The binder covered a patch on a DUF2147 domain-containing protein from Alphaproteobacteria, where several strands and loops present a mix of positively charged, polar and hydrophobic side chains. It was a 94-residue helical minibinder that met this surface mainly through its second and third helices.

Target sequence: MHQMKCVPFAVVVGLTALAGSASAAPSRGVFGHWLTDDGAGIVEVKRCGASLCGTLVRVLDPKAPAHDINNPDASLRGRPLVGVPIIYGMHPDGDGWKGGRAYDPKAGRSYRASLALGEKGRLDVTGCILFLCQTKHWTRVAEESGR

Starting binder: MTELEKAFEAALEKAVQALTEDQFEELADFEDSVARTGGDSDMLFALLSQRVRMGAPKEEAEAAIAYVDSMSEEERMRFDLEVLERAIERRRRQ

Folding the sequences together gives this model.
Amino acid sequence: MHQMKCVPFAVVVGLTALAGSASAAPSRGVFGHWLTDDGAGIVEVKRCGASLCGTLVRVLDPKAPAHDINNPDASLRGRPLVGVPIIYGMHPDGDGWKGGRAYDPKAGRSYRASLALGEKGRLDVTGCILFLCQTKHWTRVAEESGR
Amino acid sequence: MTELEKAFEAALEKAVQALTEDQFEELADFEDSVARTGGDSDMLFALLSQRVRMGAPKEEAEAAIAYVDSMSEEERMRFDLEVLERAIERRRRQ
């Protein structure tokens, strides 16, 4: 006798893990490990000083290059993609983070960026160029797989 | 080049001329990244369409945008980059 009433009693063995919608830790807000919206990688978001840093900790796209080859700075193109700063320069602003940058290694470009916790425990990452903004929704990775 | 393509470029040119220096640099950097990587072509078109709406009367802008939107994705990206590159070059030479 283990699980929620919306799971038939007889399926206790195989379905216990799903009943844990509580796989979301007590609110860490924007911090933690996040799967990007295109599924291409995992970004670890953590505090760095008074700012917030997001680092690419895992590359999942099998077609991705091993290095930061599209970087506009030729001296950085030889660096491994794992370890590349994705989110940086953020400042707290209300219940979110603003005024920073988001770097997209595929595009070889950073965007003016903000972060906030969105619906369903997703991370809303907004990037802007000129007057055009787009919000991407990243999915929290379970704590053990986020390593 | 068709009349609708010319209308798109003319409206874009006008809007690019109206940018501040910081905005212009941001646009030029964005164009460079799309040209180098081929990424963000949909965002490029969205941005150019927004600028074209600023540079022409509504009916003319929407007709030009619709025509460019009707191109294949590869043709549209090539067209967008070409007209934007010309607008950037013209502004840099002034």
């Amino acid at each position: 006798m283990h699980q929620m009433k919306c799971v038939p009693f007889a399926v206790v063995v195989g379905l216990t893990a799903l009943a844990g919608s509580a796989s979301a830790a007590p609110s860490r807000g924007v911090f933690g490990h996040w799967l990007t919206d295109d599924g291409a990688g995992i970004v670890e978001v953590k505090r760095c000083g008074a700012s917030l840093c997001g680092t690419l900790v895992r590359v999942l796209d099998p077609k991705a290059p091993a290095h930061d080859i599209n970087n506009p700075d030729a001296s950085l193109r030889g660096r491994p993609l794992v370890g590349v700063p994705i989110i940086y320069g953020m400042h707290p602003d209300g219940d979110g983070w603003k005024g920073g940058r988001a770097y997209d290694p595929k595009a070889g470009r950073s965007y003016r960026a903000s972060l906030a916790l969105g619906e369903k425990g997703r991370l809303d990452v907004t990037g802007c160029i000129l007057f055009l903004c787009q919000t991407k929704h990243w999915t929290r990775v379970a704590e053990e797989s986020g390593r | 080049m068709t009349e609708l393509e010319k209308a798109f470029e003319a409206a874009l040119e006008k809007a690019v001329q109206a940018l501040t220096e910081d905005q212009f640099e941001e646009l030029a950097d964005f164009e460079d990244s799309v040209a180098r990587t081929g990424g963000d072509s949909d965002m490029l078109f969205a941005l150019l369409s927004q600028r074209v709406r600023m540079g022409a009367p509504k009916e003319e802008a929407e007709a030009a945008i619709a025509y460019v939107d009707s191109m294949s994705e590869e043709e549209r990206m090539r067209f967008d980059l070409e007209v934007l590159e010309r607008a950037i070059e013209r502004r840099r030479r002034q």

All the structures and outcomes here came from computational prediction, and none was measured in a lab. Each trial was built on the best design so far, called the reference. Substitutions always refer to the binder.

## Trial 1: E26D and R36I

In helix 2, E26 formed a salt bridge with target R112, lay against I129 and L130, and hydrogen-bonded to the L130 backbone. R36 bonded to the backbone of target N70, close to the like-charged R77. Together, the substitutions were predicted to hurt binding badly.

The variant could not be placed reliably. Aspartate keeps the charge but shortens the reach, and isoleucine has no side-chain hydrogen-bond donor, so either could have been responsible.

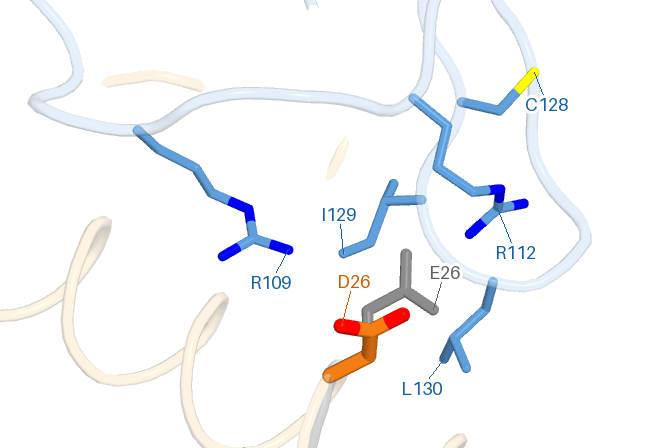
E26D overlaid on the earlier pose near target R112, I129 and L130, with the old side chain gray, the new one orange and target residues blue. These views use one predicted model apiece and draw its polar contacts as dashes; only those that persist from model to model count as bonds in the text.

## Trial 2: E26M and D29Y

E26 again started out bridging target R112 and the L130 backbone, while D29 only grazed target R109. Predicted affinity fell sharply.

No dependable pose emerged. Methionine cannot reproduce glutamate's polar bonds, which may have mattered, but the bulky tyrosine was not tested separately.

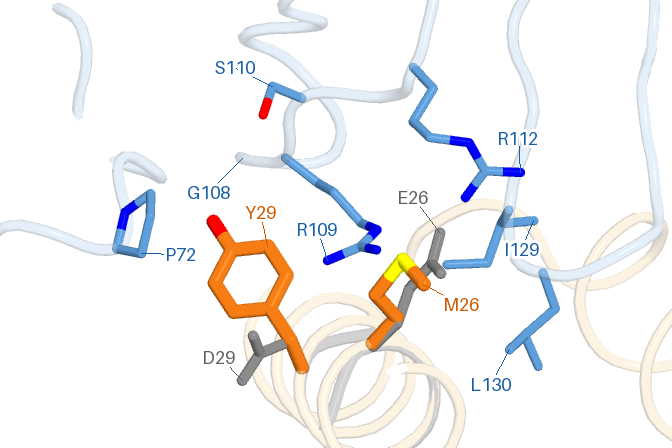
E26M and D29Y overlaid on the earlier pose, near target R109, R112, I129 and L130.

## Trial 3: E26I and Q50I

Isoleucine replaced both E26, the partner of target R112 and L130, and Q50, which rested on target F131 from helix 3. The modelled variant engaged the target far less strongly than the reference.

Its position was uncertain. Lost hydrogen bonding at 26 was again a plausible cause, though Q50I could have contributed.

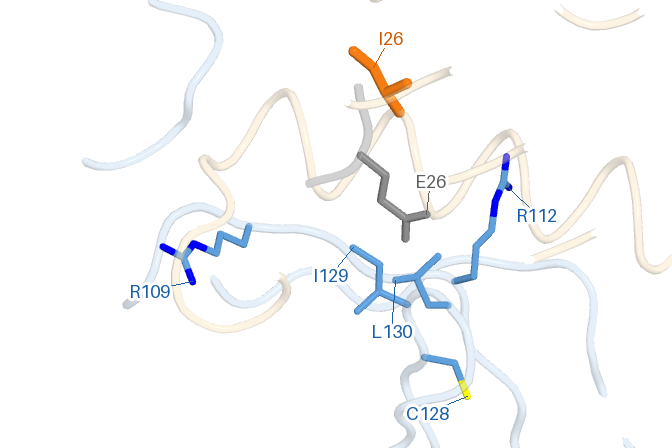
E26I beside target R112, I129 and L130.

## Trial 4: F30Y

F30, in helix 2, lay against target R109 and I129. This substitution helped predicted binding, and the variant became the reference.

Y30 kept both contacts, and binder T37 gained a hydrogen bond to the backbone of target A107. Tyrosine's polar tip may suit a site shared by an arginine and an isoleucine, although no bond from the hydroxyl itself appeared.

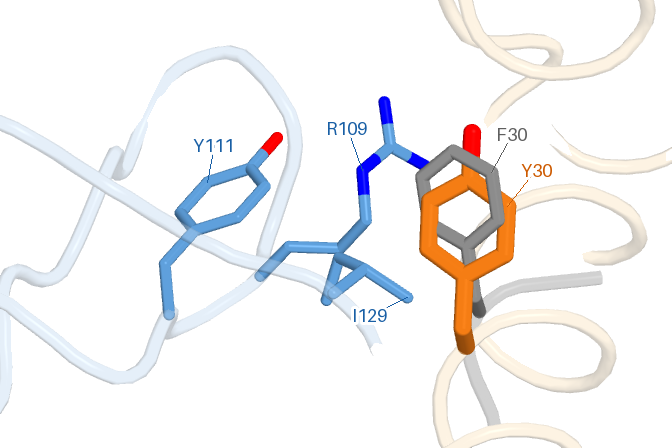
F30Y with target R109, Y111 and I129.

## Trial 5: R36F and R51K

R36 bonded to the backbone of target N70 and touched P72, while R51 in helix 3 leaned on target F131. Computed affinity worsened greatly.

The complex had no well-defined arrangement. Like isoleucine earlier, phenylalanine removed the hydrogen-bond donor at 36, perhaps outweighing any relief of repulsion from target R77. Both replacements came with a second substitution, so this remained an inference.

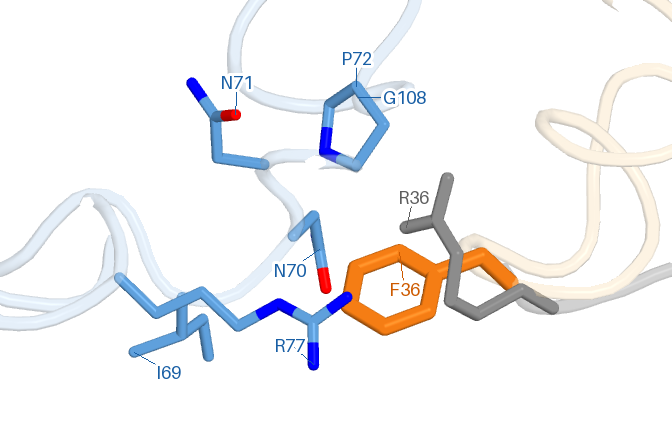
R36F overlaid on the earlier pose, near target N70, P72 and R77.

## Trial 6: T20S and V34M

T20, in a loop, had no consistent target contact, and V34 in helix 2 just brushed target R109. The variant was predicted to bind much more weakly than the reference.

Neither new side chain held a contact. Binder S33 gained a bond to the target A107 backbone and R36 lost touch with P72, but these small shifts did not explain so large a drop.

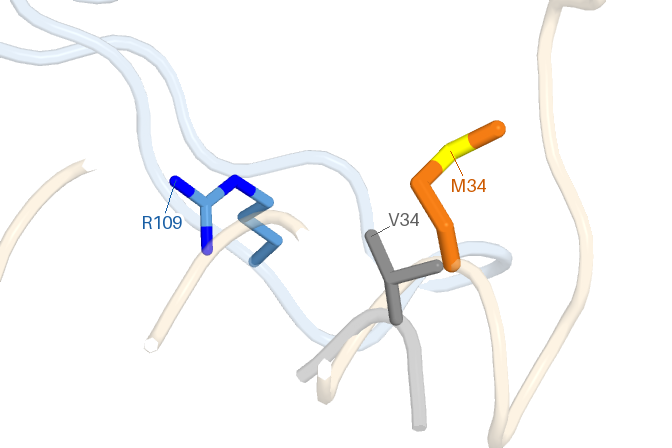
V34M near target R109.

## Trial 7: L47Y

L47, in helix 3, nestled among target I129, L130 and L132. Tyrosine here did major damage to predicted binding.

The binder could no longer be positioned with confidence. With only one substitution, the cause was clear, and the likely reason was that a large, polar-tipped ring did not fit where leucine met three aliphatic side chains.

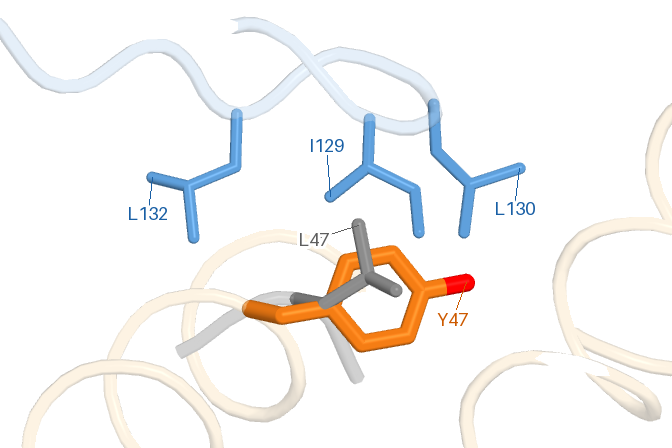
L47Y among target I129, L130 and L132.

## Trial 8: K58P

K58, in helix 4, made no lasting contact with the target. Predicted affinity was about the same, so the reference stayed.

P58 made no contact either. Proline often disrupts helices, but this position away from the interface apparently tolerated it.

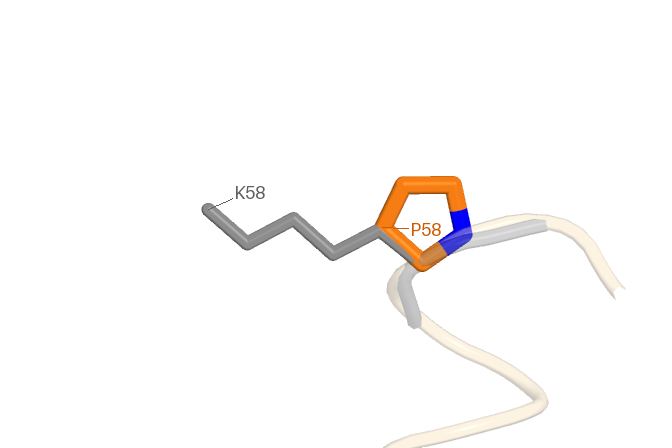
K58P, with the old binder overlaid on the new pose and no target residue close enough to draw.

## Trial 9: E26Q and R51Q

E26 held its salt bridge to target R112 and its contacts with I129 and L130, while R51 lay on F131. In the model, this variant engaged the target far less strongly.

Q26 still hydrogen-bonded to R112 and the L130 backbone, but lost the salt bridge and the I129 contact. Q51 only skimmed L130 and F131. Binder Q50 and M54 picked up target L132 and F131 respectively, which seemingly did not make up for losses at the two substituted sites.

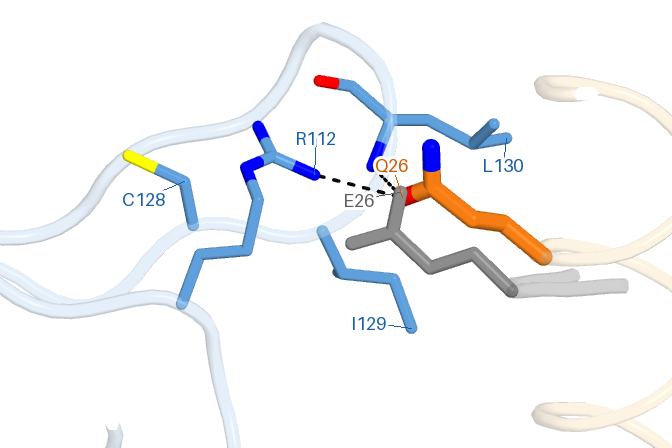
E26Q beside target R112, I129 and L130.

## Trial 10: G39A and R51M

G39, in the loop between helices 2 and 3, lightly touched target R109, and R51 rested on F131. The pair left predicted binding essentially unchanged and was not kept.

A39 met target K106 and A107, M51 retained F131, and binder D40 and M43 reached target Y111. However, D40 approached the like-charged target D104, and binder Q23, R36 and T37 each lost an interaction. Gains and losses may have cancelled.

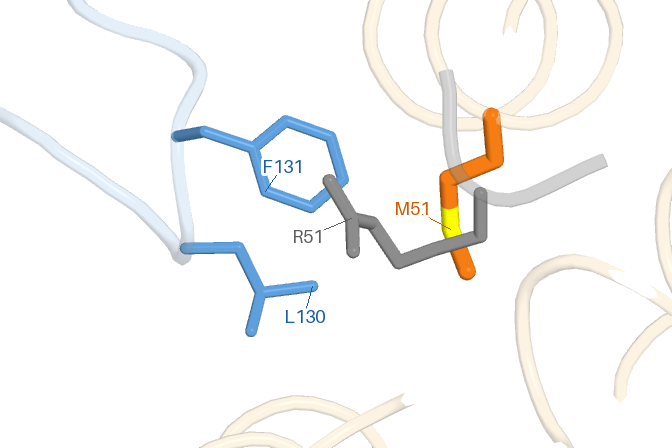
R51M near target L130 and F131.

## Trial 11: R51L and R78K

R51 still lay against target F131, whereas R78 in helix 5 had no regular target contact. Predicted affinity improved, and both substitutions were carried forward.

L51 settled against target L130 and binder M54 took up F131, although Q23 lost F131 and M43 loosened from L132. Leucine plausibly suited this hydrophobic loop better than a charged side chain. K78 stayed off the interface, making R51L the likelier contributor, though it was not isolated.

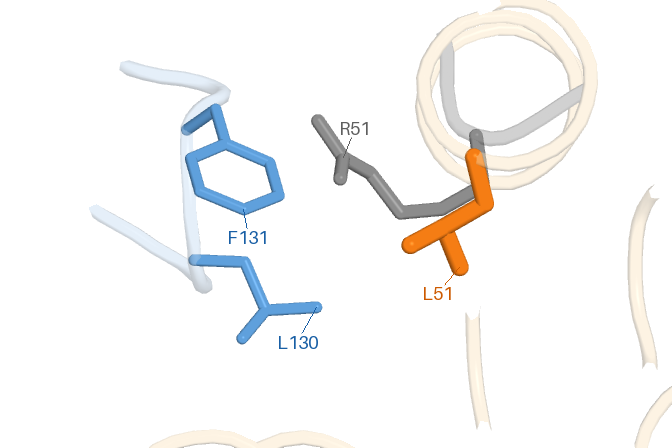
R51L near target L130 and F131.

## Trial 12: E26M and E31L

E26 retained its links to target R112, I129 and L130, while E31 in helix 2 had no stable contact. This variant was expected to bind far more weakly than the reference.

M26 touched I129 and L130 but lost both R112 and the backbone hydrogen bond. L31 made no contact, and binder L51 gained target F131. The result suggested that hydrophobic contact alone was insufficient at 26.

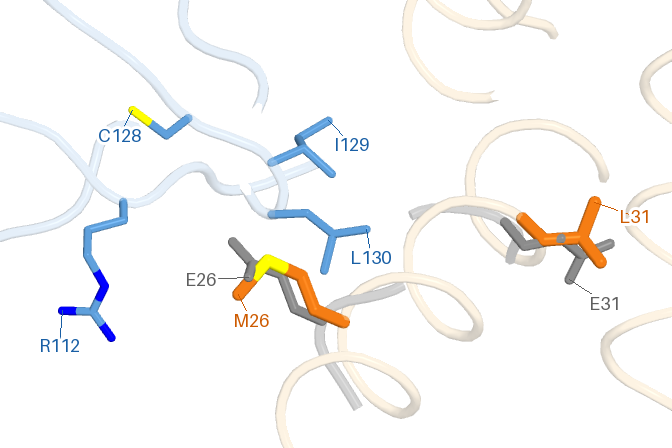
E26M and E31L, with target R112, I129 and L130.

## Trial 13: E26N and M43Y

E26 linked target R112 to the L130 backbone, and M43 in helix 3 made only glancing contact with target Y111, I129, L132 and Q134. The combination helped predicted binding and became the reference.

N26 kept the L130 backbone bond and lay against R112 and I129. It gave up the salt bridge, but binder D22 and E25 now each formed one with R112, and D22 added a backbone hydrogen bond to it. Y43 sat firmly against I129, L132 and Q134 and bonded to the L132 backbone.

Charge at 26 was therefore dispensable in this setting, probably because neighbouring acids took over, while tyrosine seemed to fill its site better. Neither substitution could be credited alone.

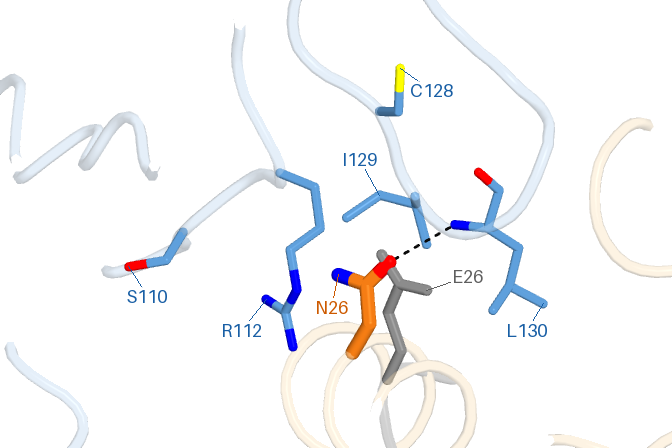
E26N beside target R112, I129 and L130.

## Trial 14: A46G

A46, in helix 3, was at the edge of contact with target L132. Computed affinity held roughly steady, and the reference was retained.

G46 remained just as marginal, suggesting that the alanine methyl had contributed little.

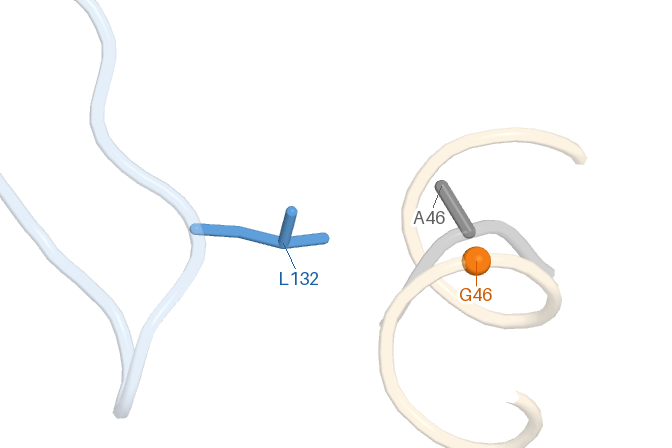
A46G near target L132.

## Trial 15: E25I and G39A

E25 in helix 2 formed a salt bridge with target R112, and G39 grazed R109. The variant's predicted hold on the target was much weaker than the reference's.

Neither new residue kept a contact, and binder D22 and N26 also lost their interactions with R112. Since G39A had been tolerated in trial 10, albeit in another background, E25I was the stronger suspect.

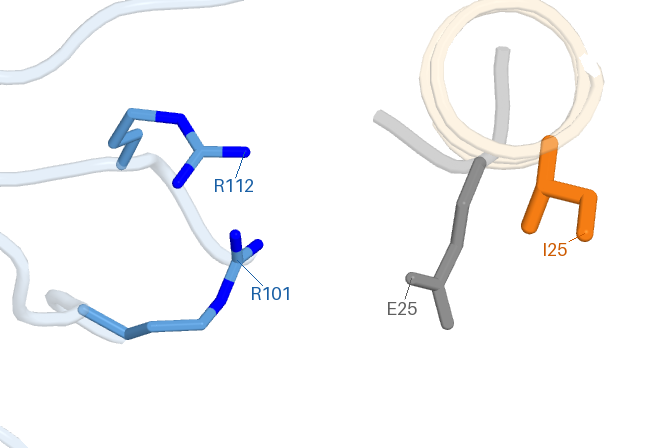
E25I near target R101 and R112.

## Trial 16: L19F and S33V

L19, in a loop, touched target L130, while S33 in helix 2 lay against R109 and hydrogen-bonded to it. These substitutions severely hurt predicted binding.

No trustworthy pose remained. Valine lacks serine's hydroxyl and phenylalanine might have crowded L130, but the two effects could not be separated.

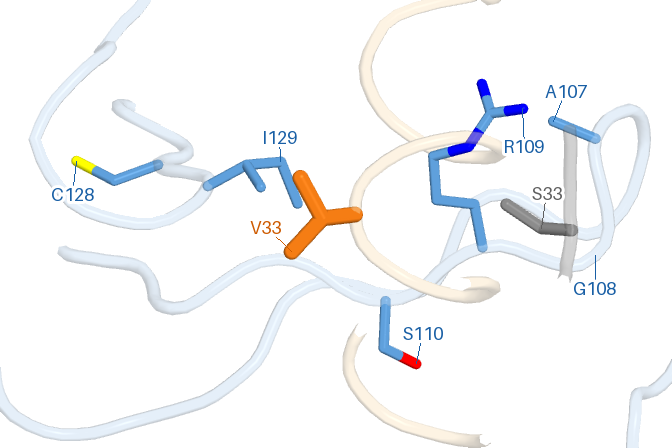
S33V overlaid on the earlier pose, near target A107, G108 and R109.

## Trial 17: E25V

This time E25, with its salt bridge to target R112, was replaced on its own. Predicted affinity dropped steeply.

V25 made no sustained contact, and binder D22 and N26 lost R112 just as in trial 15. The glutamate appeared to hold that arginine where its neighbours could also reach it, something neither hydrophobic replacement could do.

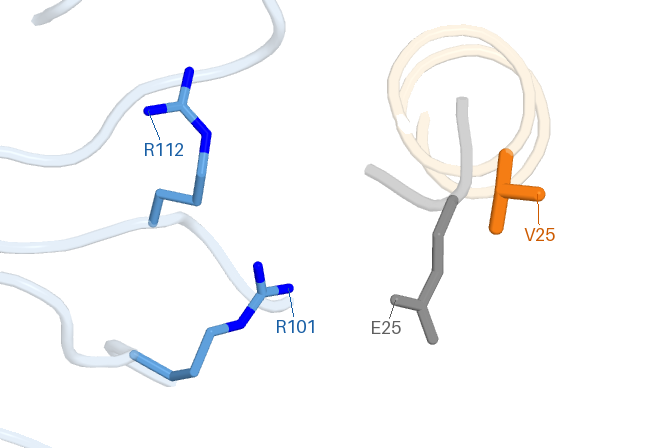
E25V near target R101 and R112.

## Trial 18: Q23Y and Q50D

Q23 in helix 2 rested against target L130, and Q50 against L132. The variant was modelled as engaging the target far less strongly than the reference.

Its placement was unresolved. Extra bulk beside L130 or a negative charge beside L132 could each have been unfavorable.

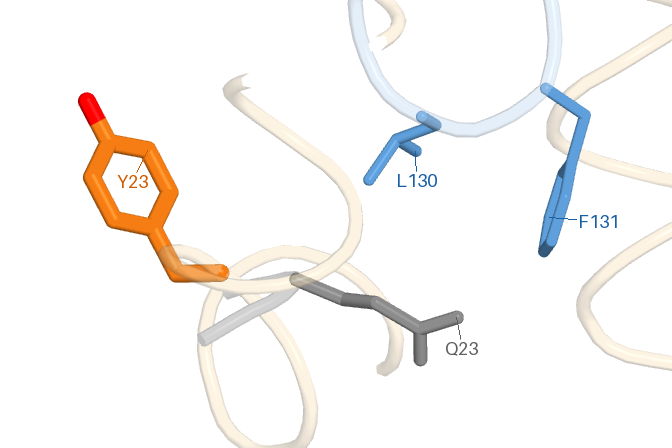
Q23Y overlaid on the earlier pose, near target L130 and F131.

## The best design and what the target wants

The best design came from trial 13 and carried E26N, F30Y, M43Y, R51L and R78K. It was predicted to bind far better than the start, with a confidently modelled interface.

Final binder: MTELEKAFEAALEKAVQALTEDQFENLADYEDSVARTGGDSDYLFALLSQLVRMGAPKEEAEAAIAYVDSMSEEERMKFDLEVLERAIERRRRQ

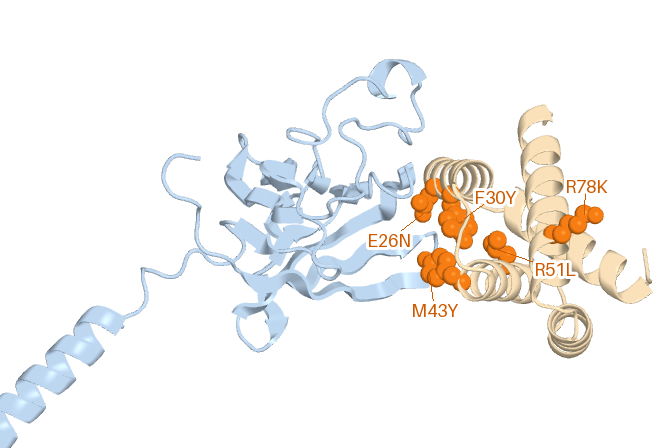
The final complex, with the target pale blue, the binder pale orange and side chains that differ from the start as orange spheres.

The predictions favored hydrophobic cover over the target's I129 to L132 stretch. Binder L47 sat at its centre, with L19, L27 and L51 on target L130 and M54 on F131. Tyrosine suited position 30, between target R109 and I129, and, alongside N26, position 43, where it also bonded to the L132 backbone.

They also favored acids facing target R112. In the best design these were binder E25 and D22, the latter also pairing with target R101. Position 26 appeared to need a polar side chain bonding to the L130 backbone, either glutamate or, together with Y43, asparagine. Polarity alone was no guarantee, since the aspartate and glutamine variants both fared poorly. Further along, binder S33, R36, T37 and G38 supplied hydrogen bonds to target N70 and A107 through R109.

The clearest things to avoid, judging by the predictions, were tyrosine at 47 and hydrophobic replacements for E25. Hydrophobic residues at 26, 33 and 36 also looked unfavorable, though they were only ever tested alongside another substitution.